# Fitting a nanobody to SdhE

The surface this nanobody covers on SdhE, an FAD assembly factor from Gammaproteobacteria, is built from helices and the loops between them. Hydrophobic leucines, isoleucines and a valine lie among charged glutamates and lysines.

Target sequence: MTSISKIRWQCRRGMRELDELLSSYLENKYQETSDKEKIAFNELLELSDPELVKLLLTPYQSDVPLINEMVGKIKKTKL

Starting nanobody: EVQLQASGGGLVQAGGSLRLSCAASRSISDFFAMGWYRQAPGKQRELVASILRGGVTDYPDSVKGRFAISRDNAENTVYLQMNSLKPEDTAVYYCNTGVSIFTNFWGQGTQVTVSS

The structures and binding effects described here, however plausible, are computed rather than measured. Numbering runs sequentially along each chain, without an antibody scheme. Every substitution is in the binder, and each mutant is compared with the parent sequence, the best design so far.

## CDR1, CDR2 and the helix around target Glu43

Is predicted binding lower or higher after Gly54Glu?

Prediction: Lower. The backbone of Gly54, in CDR2, hydrogen-bonds to target Glu43, while the mutant cannot be placed reliably. Repulsion between neighbouring carboxylates is a plausible cause.

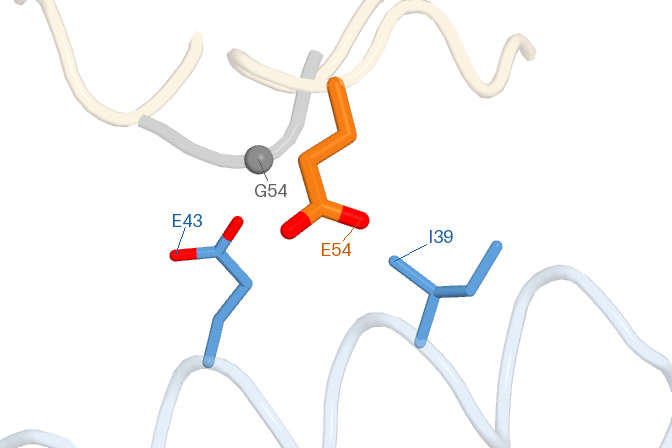
Gly54Glu, with the old residue in gray, the new one in orange, and target Ile39 and Glu43 in blue. In every panel, a dashed line is a polar contact in that particular model; the text counts only contacts that most of the models share.

Does the Phe32Trp mutant gain or lose predicted affinity?

Prediction: Neither, so Phe32 stays. This CDR1 residue rests against target Glu43, Leu47 and Ile67. The larger tryptophan ring keeps the hydrophobic partners but loses Glu43.

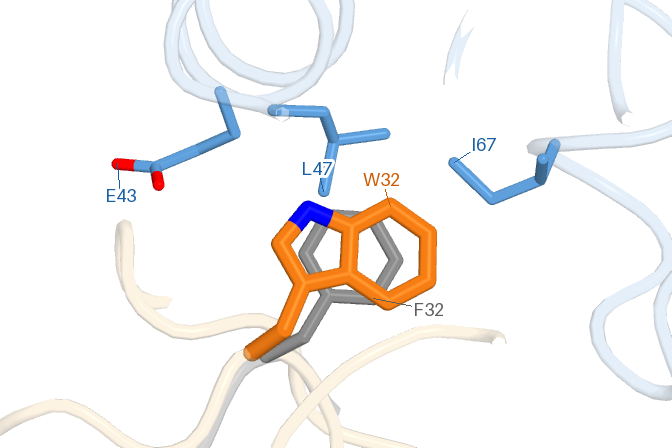
Phe32Trp beside target Glu43, Leu47 and Ile67.

What consequence does Phe32Leu have for modelled binding?

Prediction: Essentially none, and the parent sequence stands. Leucine gives up the ring's packing and only grazes target Leu47. Elsewhere, binder Ala33 meets target Val64 and binder Asn104 hydrogen-bonds to target Asp63, perhaps compensating.

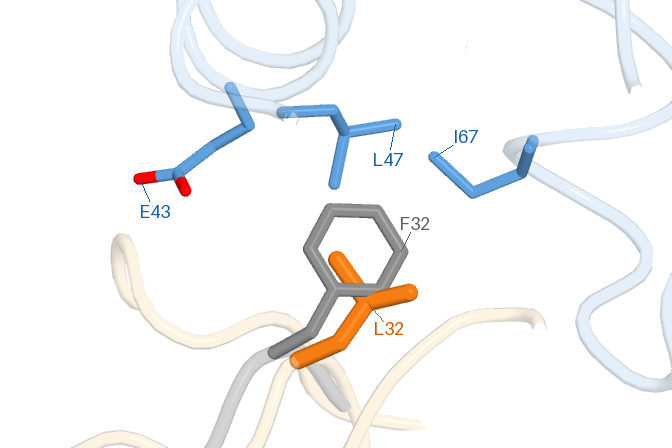
Phe32Leu beside target Glu43, Leu47 and Ile67.

Is the Thr57Tyr mutant expected to be a stronger binder or a weaker one?

Prediction: Neither, so Thr57 remains. Its backbone hydrogen bond to target Lys36 dwindles to a glancing contact with tyrosine. Framework and CDR3 contacts also shift, with gains and losses that apparently balance.

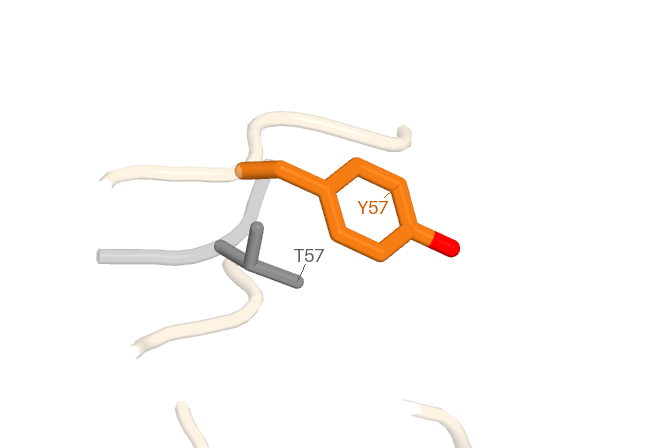
Thr57Tyr, with no target residue close enough to draw.

Does Gly54Asn improve predicted affinity?

Prediction: No, affinity drops. Glycine's backbone bond to target Glu43 gives way to an uncertain binding arrangement. Asparagine is neutral, so charge repulsion alone cannot explain both losses here.

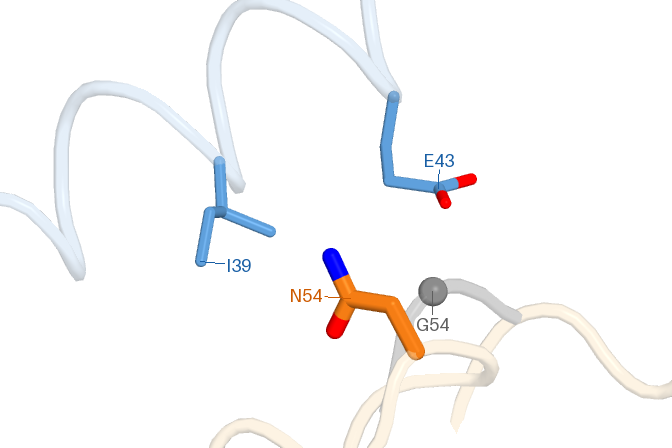
Gly54Asn near target Ile39 and Glu43.

## CDR3 and its neighbouring loops

Is computed binding lower or higher after Gly98His?

Prediction: Higher, and His98 joins the parent sequence. Glycine at this CDR3 position makes no lasting contact, whereas histidine reaches target Val64, probably filling unused space. Binder Phe102 also gains target Leu55 and Tyr60, and binder Asn104 bonds to target Asp63, although binder Ile101 loses its backbone hydrogen bonds and its contact with target Lys54.

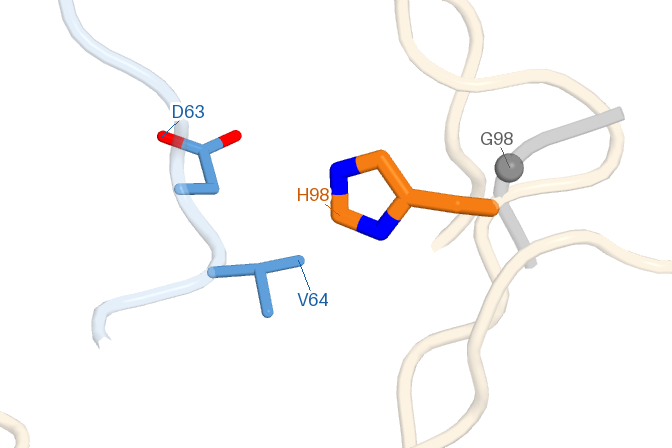
Gly98His beside target Asp63 and Val64.

Does a mutant combining Phe32Tyr and Phe102Tyr gain or lose predicted affinity?

Prediction: It loses affinity. Tyr32 preserves the packing against target Leu47 and Ile67. In CDR3, Tyr102 hydrogen-bonds to the backbone of target Pro50 and keeps Lys54, but abandons Glu51, Leu55 and Tyr60. That lost packing may matter, though neither substitution is tested alone.

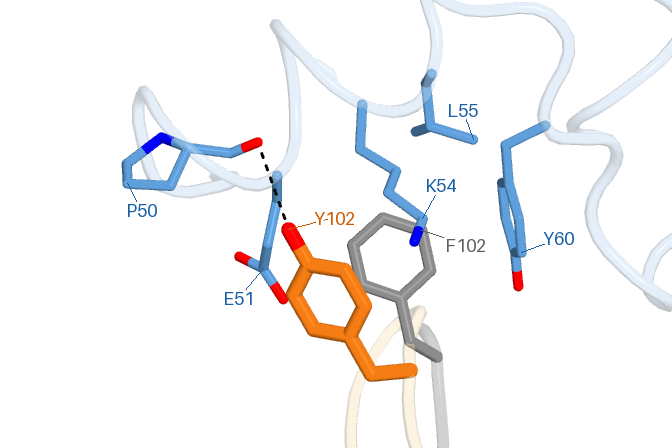
Phe102Tyr among target Pro50, Glu51, Lys54, Leu55 and Tyr60.

What does Ile101Lys do to modelled binding?

Prediction: Binding becomes much weaker. Ile101, in CDR3, nestles against target Leu47, Glu51 and Leu55, while the lysine mutant finds no dependable fit. Burying a charge between leucines probably costs more than the nearby glutamate can repay.

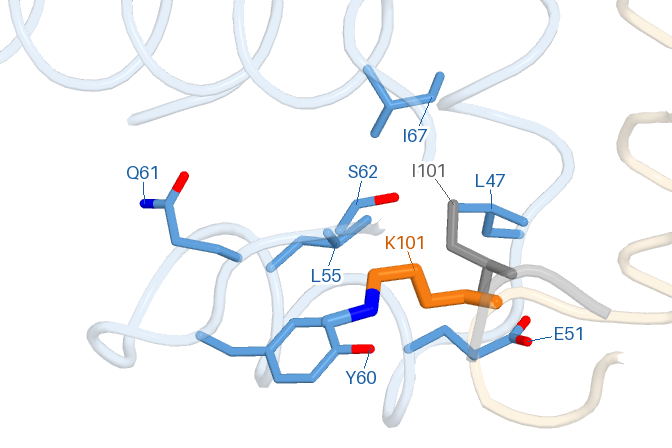
Ile101Lys among target residues including Leu47, Glu51, Leu55 and Ile67.

Which better describes Gly54Tyr: a stronger predicted binder or a weaker one?

Prediction: Neither, and it is not carried forward. Tyrosine keeps the backbone bond to target Glu43 and lies against both Glu43 and Glu46, so there is room for a large side chain. Binder Leu52 also meets target Glu43, but binder Arg53 loses its salt bridge there, possibly cancelling the gains.

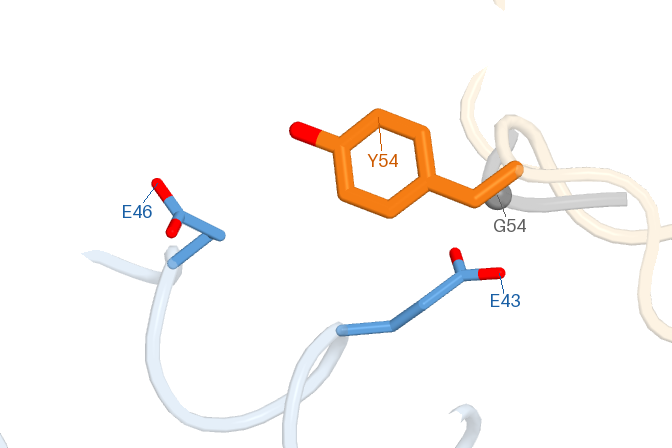
Gly54Tyr beside target Glu43 and Glu46.

Does Ile101Arg improve computed affinity?

Prediction: No, it drops sharply. Isoleucine's fit against target Leu47, Glu51 and Leu55 is replaced by no convincing arrangement. Like lysine, arginine seems ill suited to this largely nonpolar patch.

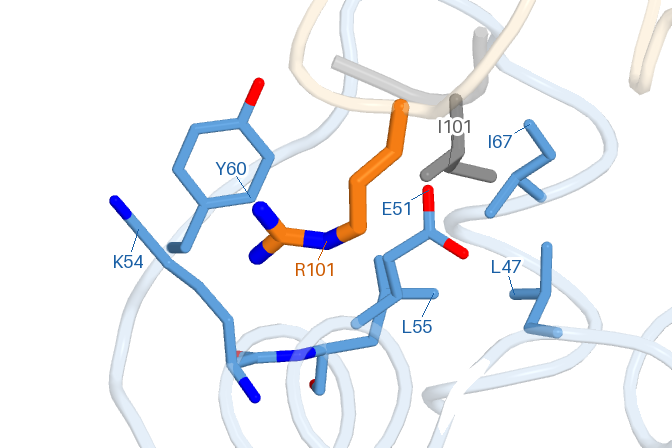
Ile101Arg among target residues including Leu47, Glu51, Lys54 and Leu55.

## CDR2 along the target helices

Is predicted binding lower or higher after Asp58Tyr?

Prediction: Higher, and Tyr58 is kept. Aspartate forms a salt bridge with target Lys36, whereas tyrosine lies against target Pro65 and Leu66. Covering these nonpolar side chains may be worth more than an ion pair competing with water. Binder Ala33 and Ile101 also gain target Val64, and binder His98 hydrogen-bonds to target Asp63.

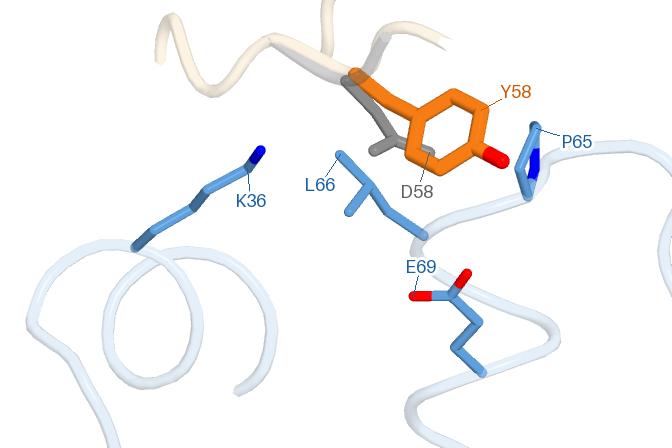
Asp58Tyr with target Lys36, Pro65, Leu66 and Glu69.

Does the Arg53Tyr mutant gain or lose modelled affinity?

Prediction: It loses a great deal. Arg53 forms a salt bridge with target Glu43, which neutral tyrosine cannot reproduce, and the mutant has no reliable placement. The charge pair may help anchor CDR2.

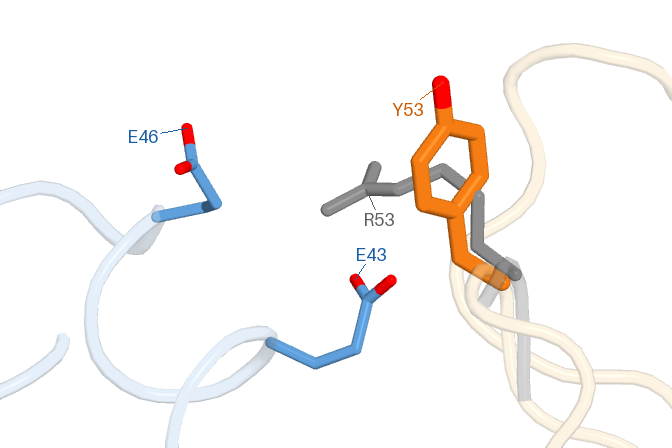
Arg53Tyr laid onto the earlier design's pose, beside target Glu43 and Glu46.

What consequence does Gly54Ala have for predicted binding?

Prediction: Binding becomes stronger, and Ala54 enters the parent sequence. Packing against target Glu43 replaces the backbone hydrogen bond. A methyl group may add contact without the polarity of glutamate or asparagine, and without disturbing binder Arg53 as tyrosine does.

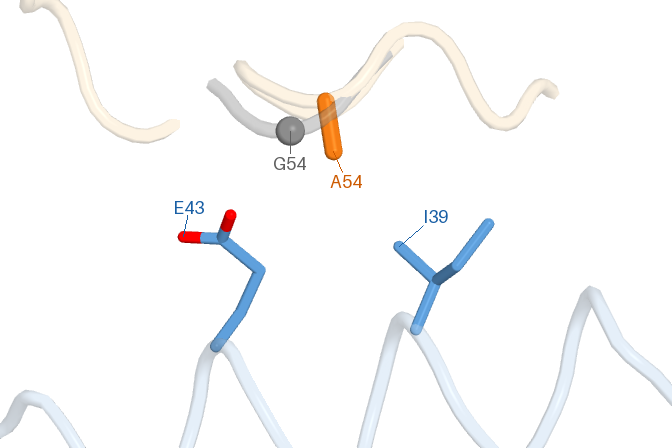
Gly54Ala near target Ile39 and Glu43.

Do Thr57Ala and Ser100Met together make a stronger predicted binder or a weaker one?

Prediction: A stronger binder, and both carry forward. Ala57 keeps the backbone bond to target Lys36, while Met100 in CDR3, like serine, only brushes target Glu51. The contacts do not explain the gain, and neither substitution can be credited alone.

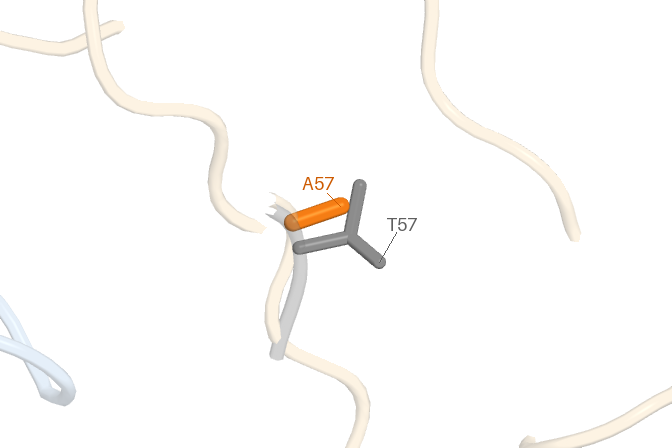
Thr57Ala, with no target residue near enough to show.

## The CDR1 edge and the CDR2 and CDR3 contacts

Does Asp30Ser improve predicted affinity?

Prediction: No, affinity is steady and Asp30 stays. Neither residue makes a persistent target contact from this CDR1 position, which may be why removing the charge matters little.

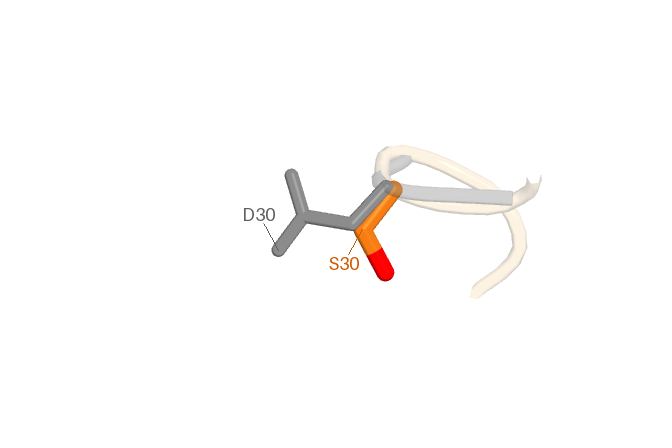
Asp30Ser, with no target residue close enough to draw.

Is modelled binding lower or higher after Arg53Tyr in the updated parent sequence?

Prediction: Lower. This time tyrosine settles against target Glu43 and bonds to it through the backbone, while binder Ala54 trades its packing there for a backbone bond. These contacts apparently cannot make up for arginine's salt bridge.

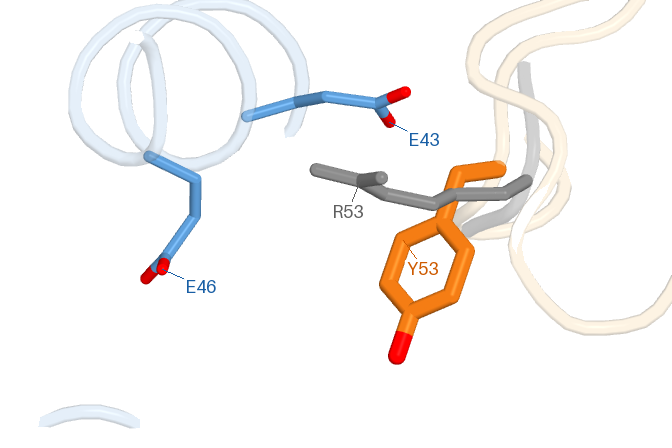
Arg53Tyr beside target Glu43 and Glu46.

Does the Ile101Phe mutant gain or lose computed affinity?

Prediction: It loses affinity. Isoleucine now touches target Leu47, Glu51, Val64 and Ile67. Phenylalanine keeps the nonpolar partners, adds target Leu55 and Ser62, and swaps packing on Glu51 for a backbone bond. However, binder Ser50 loses target Pro65, suggesting that the bulkier ring disturbs the wider fit.

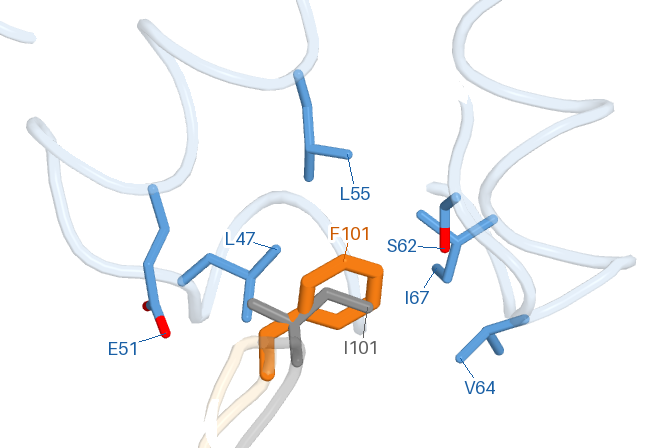
Ile101Phe among target Leu47, Glu51, Leu55, Ser62, Val64 and Ile67.

What does His98Arg do to predicted binding?

Prediction: Binding becomes much weaker. Arginine keeps target Val64 and adds a salt bridge to Asp63. Yet binder Ala33 and Ile101 lose target Val64, and binder Ser50 loses target Pro65. The longer side chain may pry the surrounding surfaces apart.

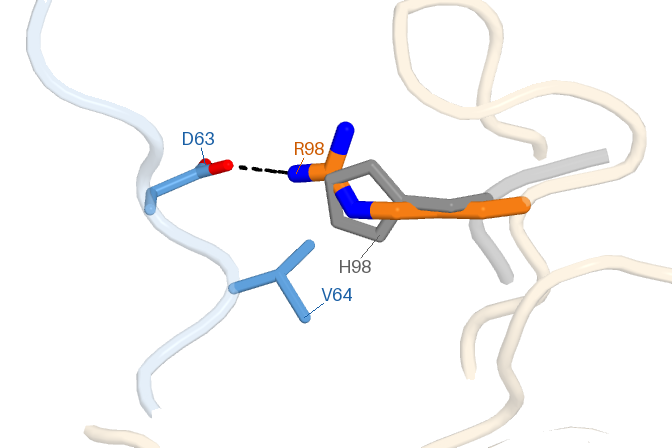
His98Arg beside target Asp63 and Val64.

Is the Phe102Glu mutant expected to be a stronger binder or a weaker one?

Prediction: A weaker one. Glutamate keeps target Lys54 and Tyr60, forming a salt bridge with the lysine, but loses Glu51 and Leu55. Binder Ile101 also shifts from target Leu47 and Val64 toward Leu55 and Ser62. The ion pair seems a poor trade for aromatic packing.

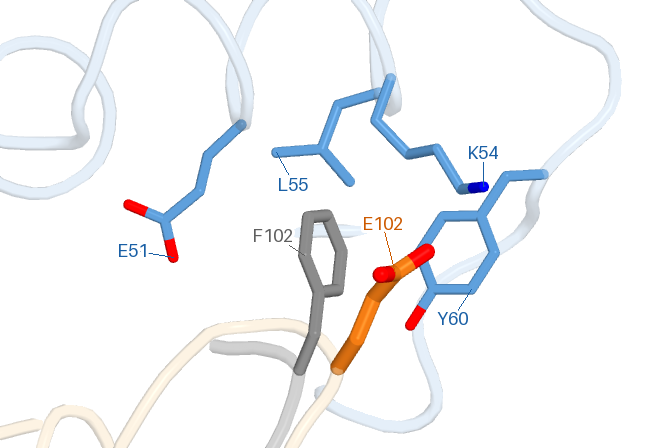
Phe102Glu among target Glu51, Lys54, Leu55 and Tyr60.

## What the SdhE surface wants

The best design carries Gly54Ala, Thr57Ala, Asp58Tyr, Gly98His and Ser100Met. It is predicted to bind far better than the starting nanobody, with a confidently modelled interface.

Final nanobody: EVQLQASGGGLVQAGGSLRLSCAASRSISDFFAMGWYRQAPGKQRELVASILRAGVAYYPDSVKGRFAISRDNAENTVYLQMNSLKPEDTAVYYCNTHVMIFTNFWGQGTQVTVSS

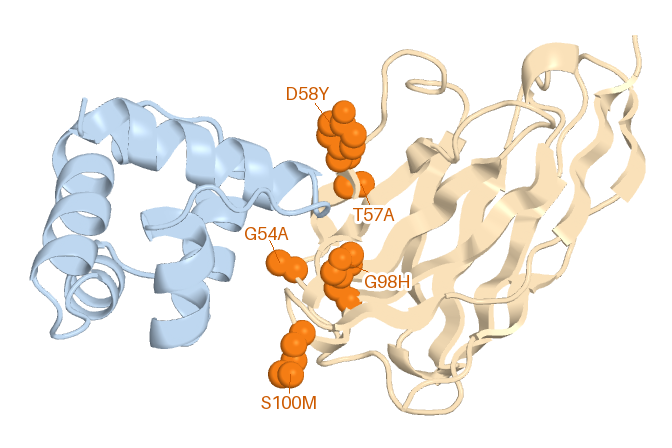
The final complex, with the target pale blue, the binder pale orange, and side chains that differ from the start as orange spheres.

In CDR3, the predictions favor well-fitted packing. That means isoleucine at 101 against target Leu47, Val64 and Ile67, phenylalanine at 102 against target Glu51, Lys54, Leu55 and Tyr60, and histidine at 98 against target Val64.

In CDR2, they favor arginine at 53 to pair with target Glu43, a small nonpolar alanine at 54, and an aromatic tyrosine at 58 over target Pro65 and Leu66. Binder Ala57 and Met100 are supported only as a pair. CDR1 looks more forgiving, accepting tryptophan or leucine at 32 and serine at 30.

The predictions argue against positive charge or a bulky ring at binder position 101, glutamate or asparagine at 54, tyrosine at 53, and tyrosines at 32 and 102 together. They also disfavor salt bridges gained at the expense of packing, as with arginine at 98 or glutamate at 102.